Designing a minibinder against the ribonuclease P protein component

How does a small protein grip a surface that is both greasy and highly charged? This site on the ribonuclease P protein component from the Parcubacteria group sets exposed phenylalanines and isoleucines among lysines, arginine and aspartates. A partner must cover the nonpolar groups without stranding the charges away from water.

Target sequence: MLPKKNRLTKKNDFDRVFKKGISVFDYILGIKILKNNLPDSRFGIIVSNKISKKANERNKIKRQIRECLKKINPKIILPIDCVIITLAPIKNSKFIEMEKTIKVVFNRLNNKIKIQ

Starting binder: SFTREVQTVDFDDFTITFTFERKDNDDGTVTQREKNELVYKDGRRSIYYYEGTSPKNDGIFEFKKIE

Predicted complex (target, then binder):
């Protein structure tokens, strides 16, 4: 589980990310981000019942994504609010595929932020 | 739209619904549209629309908000 300071949980915070943020999607997941004015980045991970009806499978996917985020978070220079949206194919993905996808998507988002 | 995926996830004080629609274009690209609906338990809502285009099978969709 991520530390409390790194969790995104409130609708108003999700609204700001959806309204003002930028998005990059791949086959197994997408990421929406918006710079924040806090000392730390915050992450919300979305795994719906449509991906798996089994809570233990959804929790496994969330844990795997959290492990990827723990590696990425120290490399983020400007703190962000980040929403990670899983898509149906993630159910059959290996951890290494999730890690590669997250790195590629974050790299694309960072470049768009620098351009703006 | 040729294919459609809908996901709904509940949080303590709101629900998010994601709708993704996908269209194969004649030039070999794929257009994907996203609708995100955030609803408080009292029914107040926010709706966001996005669109992105990517090469088929190899693309990452970079979405532009379209209101």
């Amino acid at each position: 589980m991520l530390p409390k300071k790194n969790r995104l949980t409130k609708k108003n915070d999700f609204d700001r990310v959806f309204k003002k943020g930028i998005s990059v999607f791949d086959y197994i997941l997408g990421i929406k981000i918006l710079k924040n004015n806090l000392p730390d980045s915050r992450f919300g991970i979305i795994v719906s019942n449509k991906i798996s009806k089994k809570a233990n499978e959804r929790n496994k996917i969330k844990r795997q994504i959290r492990e990827c985020l723990k590696k990425i978070n120290p490399k983020i220079i400007l703190p962000i609010d980040c929403v990670i949206i899983t898509l149906a194919p993630i159910k059959n993905s290996k951890f290494i595929e999730m890690e590669k996808t997250i790195k590629v998507v974050f790299n694309r988002l960072n470049n768009k932020i620098k351009i703006q | 739209s040729f294919t459609r995926e809908v996901q709904t996830v509940d949080f303590d004080d709101f629900t998010i619904t994601f709708t993704f629609e996908r269209k194969d274009n004649d030039d070999g690209t794929v257009t994907q549209r996203e609708k995100n609906e955030l609803v408080y338990k009292d029914g107040r809502r926010s709706i966001y629309y996005y669109e992105g285009t990517s090469p088929k099978n190899d693309g990452i969709f970079e979405f532009k908000k379209i209101e």

All structures and binding effects here are computed; none is measured. The binder lays a five-stranded sheet across the site, with strand 5 pairing with a target strand. Each step is compared with the parent, the best design so far, and substitutions are kept only when they improve on it.

Is I60Y+E62Q bad news for binding? No, the prediction is about neutral. The loop tyrosine keeps isoleucine's contact with target R108 and adds target V24, while glutamine on strand 5 gives up salt bridges to target R108 and K112. The added packing may offset the lost charge pairs.

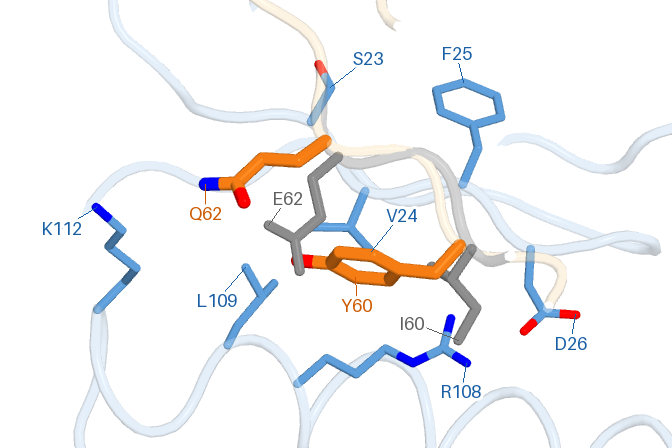
I60Y+E62Q near target V24, R108 and K112, with old side chains gray, new ones orange and target residues blue. These views use one predicted model apiece and draw its polar contacts as dashes; the discussion ignores those that don't recur across predictions.

Does V9R+L38F make the binder less effective? No, it is predicted to be about equally effective, in a shifted pose. On strand 1, valine's packing against target I46 and S48 gives way to an arginine that touches I45 and I46 and hydrogen-bonds to the I45 backbone, but approaches the target's positive K62 and R66. On strand 3, phenylalanine keeps leucine's contacts except target F18. Gains and costs may cancel.

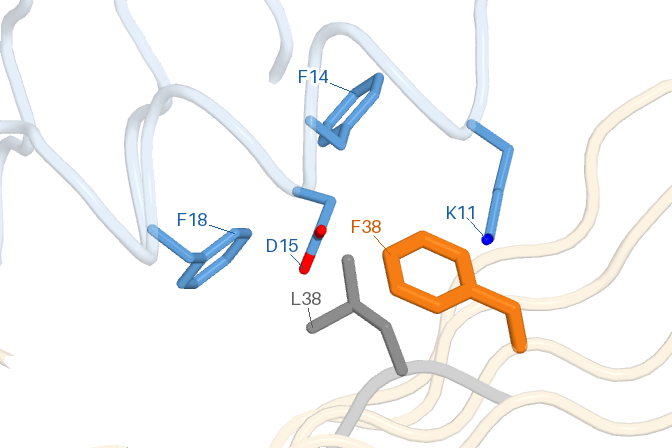
L38F beside target K11, F14, D15 and F18.

Is predicted binding stronger or weaker with N36Q+E62D? Much weaker. In the parent, N36 on strand 3 rests against target F18, and E62 pairs with target R108 and K112. One side chain lengthens and the other shortens, but no reliable pose emerges to show which matters.

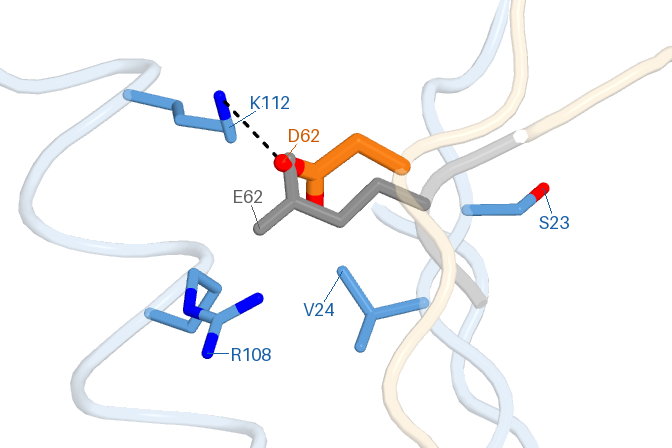
E62D near target S23, V24, R108 and K112.

Does I60V spell trouble? Yes, modelled binding suffers. The smaller loop residue still touches target R108, while binder V6 and Q7 lose hydrogen bonds to target K50 and T86. The local contacts do not explain the decline.

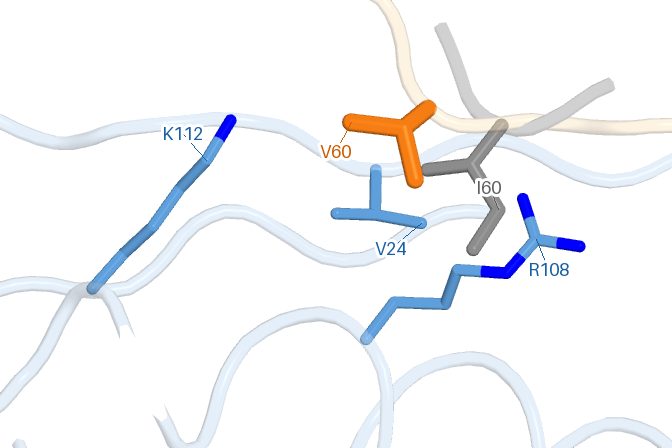
I60V near target V24, R108 and K112, with the old binder laid onto the new pose.

Does Y48G leave the binder less effective? Yes, the predicted complex is weaker and its arrangement uncertain. The parent's tyrosine on strand 4 hydrogen-bonds to target D15 and lies against target F18 and K19. Glycine has no side chain for either job, and its flexibility may also loosen the strand.

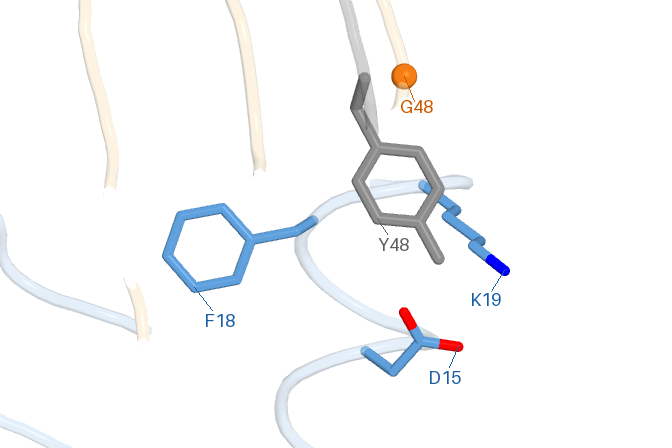
Y48G opposite target D15, F18 and K19.

Which word fits Q32S+L38A, stronger or weaker? Weaker, by a large predicted margin, with no dependable pose. Both positions lie on strand 3, where Q32 only grazes target F25 but L38 nestles among target K11, F14, D15 and F18. Losing the leucine's bulk is the likelier cause, though the pair cannot establish that.

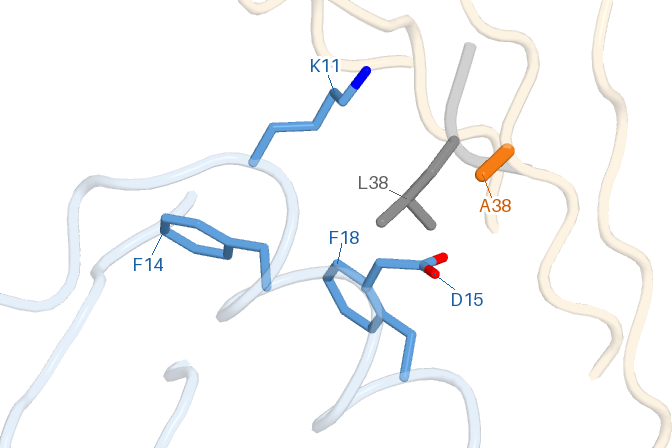
L38A facing target K11, F14, D15 and F18.

Is K65R bad news for binding? No, good news: predicted binding rises, and this variant becomes the parent. Like lysine, the arginine on strand 5 leans on target K19, but it also hydrogen-bonds to that residue's backbone. Its longer reach and extra donors plausibly account for the gain, although contacts elsewhere also shift.

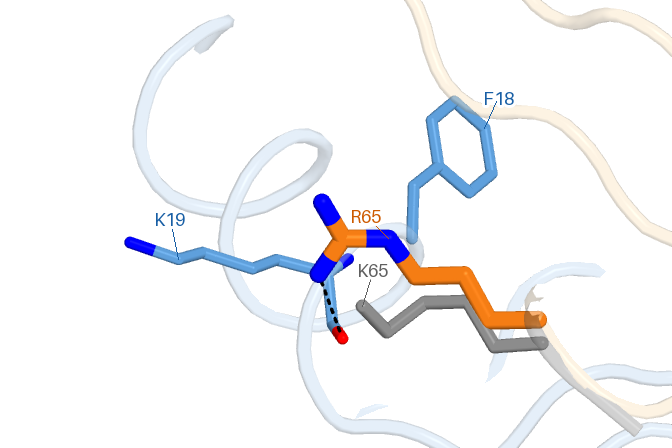
K65R beside target F18 and K19.

Does Y48V+F61Y render the binder less effective? Yes, far less in the prediction, and its placement becomes unreliable. Valine cannot reproduce the tyrosine's hydrogen bond to target D15 and offers less surface to target F18 and K19. Binder F61 pairs with target F25 through backbone atoms, which tyrosine also has, so suspicion falls mainly on position 48.

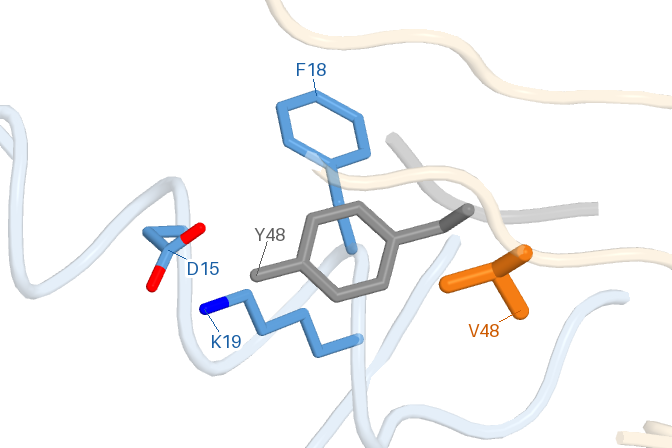
Y48V opposite target D15, F18 and K19.

Stronger or weaker: where does Q7E+G59Y land? Binding is expected to be weaker. On strand 1, glutamine hydrogen-bonds to target S48 and the T86 backbone, whereas glutamate keeps only the packing against target K50. Loop position 59 skims target F25, D26 and Y27 both before and after. Losing the amide's hydrogen-bond donor may be the main cost.

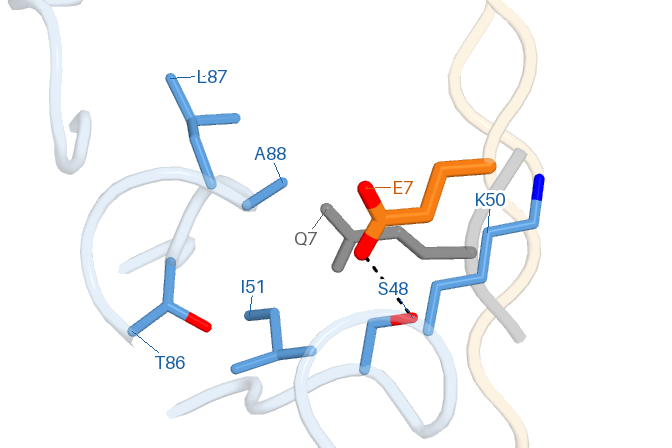
Q7E among target S48, K50 and T86.

Is Y48M+R65E a setback? Yes, computed binding falls sharply, leaving no trustworthy pose. Methionine lacks the hydroxyl that meets target D15, and the glutamate side chain cannot donate arginine's hydrogen bond to the target K19 backbone. Either loss could contribute.

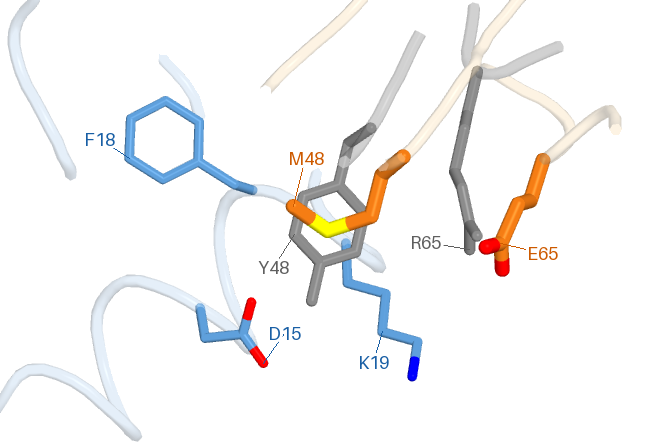
Y48M+R65E near target D15, F18 and K19.

Does S46E+I60V make a poorer binder? Yes, a much poorer one is predicted, with no clear placement. The parent's S46 on strand 4 hydrogen-bonds to target K11 and D15, so glutamate could crowd that spot and repel D15. Valine trims a loop residue touching target D26 and R108, and was already unfavorable alone.

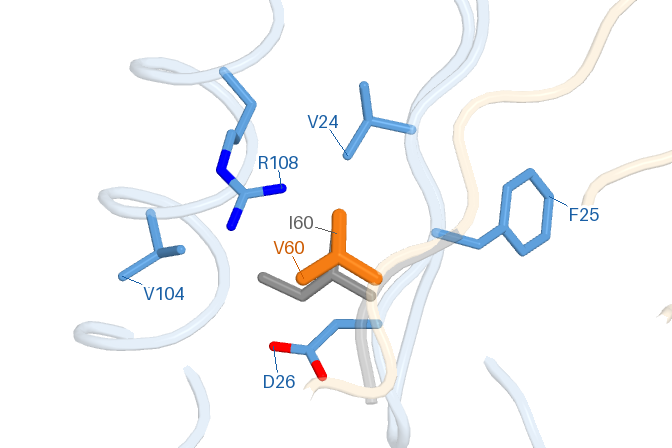
I60V near target D26 and R108, with the variant laid onto the earlier design's pose.

Pick the word for E34Q: stronger or weaker? Much stronger in the prediction, and it becomes the parent. On strand 3, a salt bridge to target K32 turns into a hydrogen bond, accompanied by packing against target F25. Neighboring binder N36 also gains a hydrogen bond to K32. A neutral amide is probably cheaper than a carboxylate to bury beside an aromatic ring.

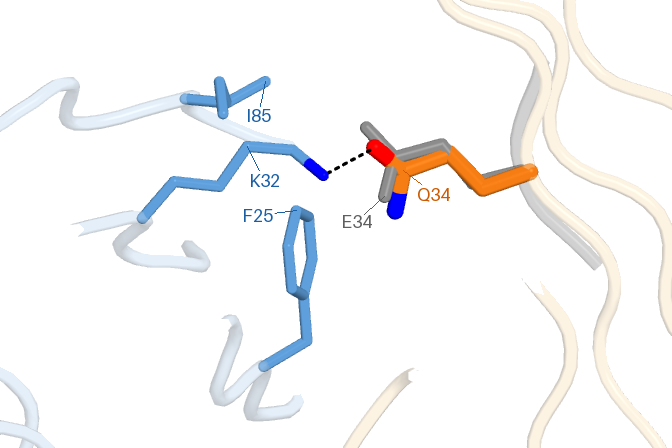
E34Q among target F25, K32 and I85.

Is I60T bad news? No, modelled binding hardly changes. Isoleucine's packing against target R108 is replaced by hydrogen bonds to it from threonine's side chain and backbone, plus contact with target V24. These seem to compensate for the smaller nonpolar surface.

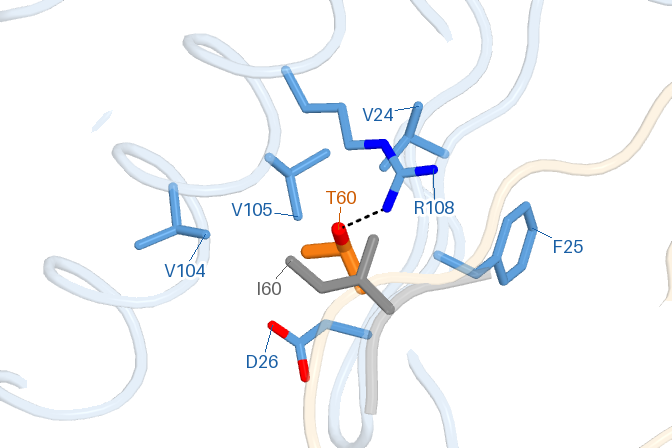
I60T near target V24, D26 and R108.

Does Q7E+R65K render the binder less effective? Yes, the predicted loss is large. Glutamate only brushes target S48 and T86, where glutamine makes hydrogen bonds, and lysine still touches target K19 but loses the bond to its backbone. Both changes fit the earlier signs that these positions benefit from well-placed donors.

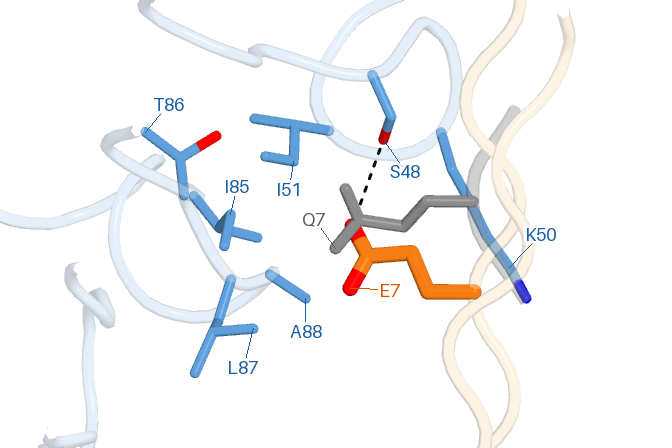
Q7E near target S48, K50, T86 and A88.

Is the N36H+S46D variant stronger or weaker? Weaker, as modelled. Histidine touches target F18 and K32 but drops asparagine's hydrogen bond to K32. Aspartate replaces serine's hydrogen bond to target D15 with a close approach of two negative charges, a likely penalty.

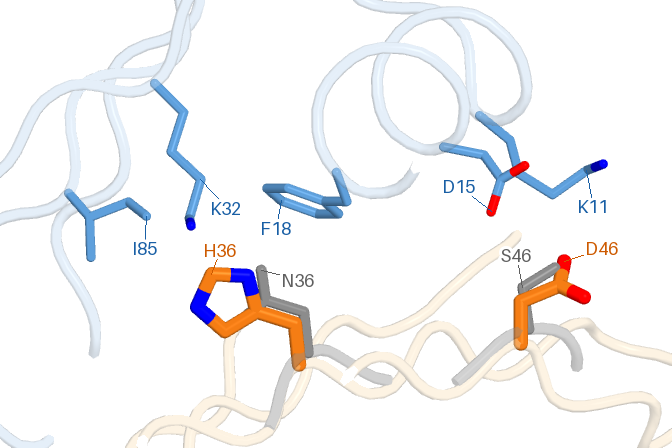
N36H+S46D near target D15, F18 and K32.

Does I16Y spell trouble for binding? Yes, serious trouble is predicted. Isoleucine on strand 2 sits against target F14 and F18; tyrosine leaves F14 and reaches target I46 and I85 while retaining F18. Binder Q7 also loses its hydrogen bonds to target S48 and T86, suggesting that the larger ring disturbs the sheet's fit.

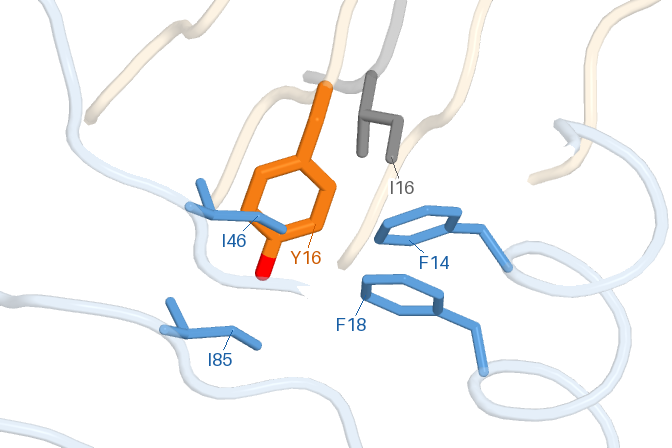
I16Y among target F14, F18, I46 and I85.

Does Y40R+E62D make the binder less effective? No, it is predicted to be more effective, and both substitutions are kept. Arginine on strand 3 preserves tyrosine's contact with target K11 and adds a salt bridge to target D15. Aspartate keeps glutamate's bridge to target K112 but loses the one to R108, while binder D13 gains one to target K11. The new pairing with D15 is an appealing explanation, but neither substitution is tested alone.

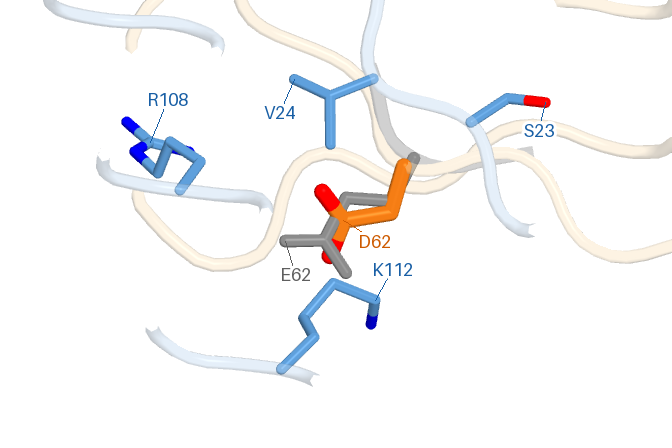
E62D beside target S23, V24, R108 and K112.

The best design overall carries E34Q+Y40R+E62D+K65R. It has a confidently modelled interface and is predicted to bind far better than the start.

Final binder: SFTREVQTVDFDDFTITFTFERKDNDDGTVTQRQKNELVRKDGRRSIYYYEGTSPKNDGIFDFKRIE

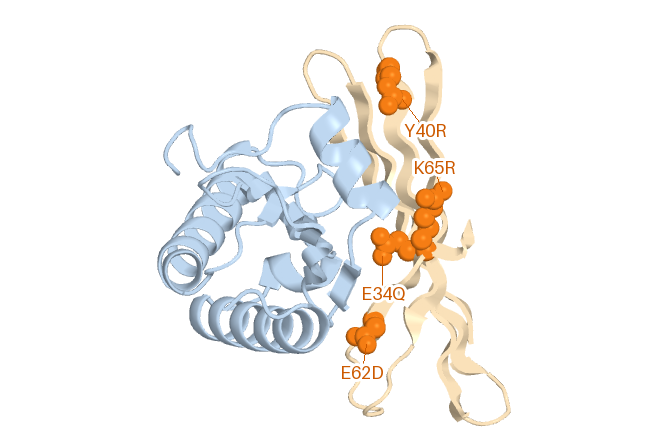
The final complex, with the target pale blue, the binder pale orange and side chains that differ from the start as orange spheres.

What does this target want from a binder? The predictions favor a nonpolar center, with binder I16, F18, F20 and L38 covering target F14, F18, F25, I46 and I85, alongside backbone pairing from binder F61 and F63. At binder position 48 they favor tyrosine, which combines broad packing with a hydrogen bond. Around that center they favor donors on the binder: glutamine at 7 and 34, arginine at 65, and, facing target D15, serine at 46 and probably arginine at 40. Binder position 60 accepts isoleucine or threonine better than valine, while the preference at 62 remains unresolved.

The predictions argue against a bulky tyrosine at binder position 16 and against stripping the ring from 48. More tentatively, since the evidence comes from paired substitutions, they discourage shrinking 38 or placing acids at 7, 46 and 65. Although this target is rich in lysine, adding negative charge is no general recipe: at position 34, a neutral hydrogen-bonding side chain is predicted to serve far better than a salt-bridging one.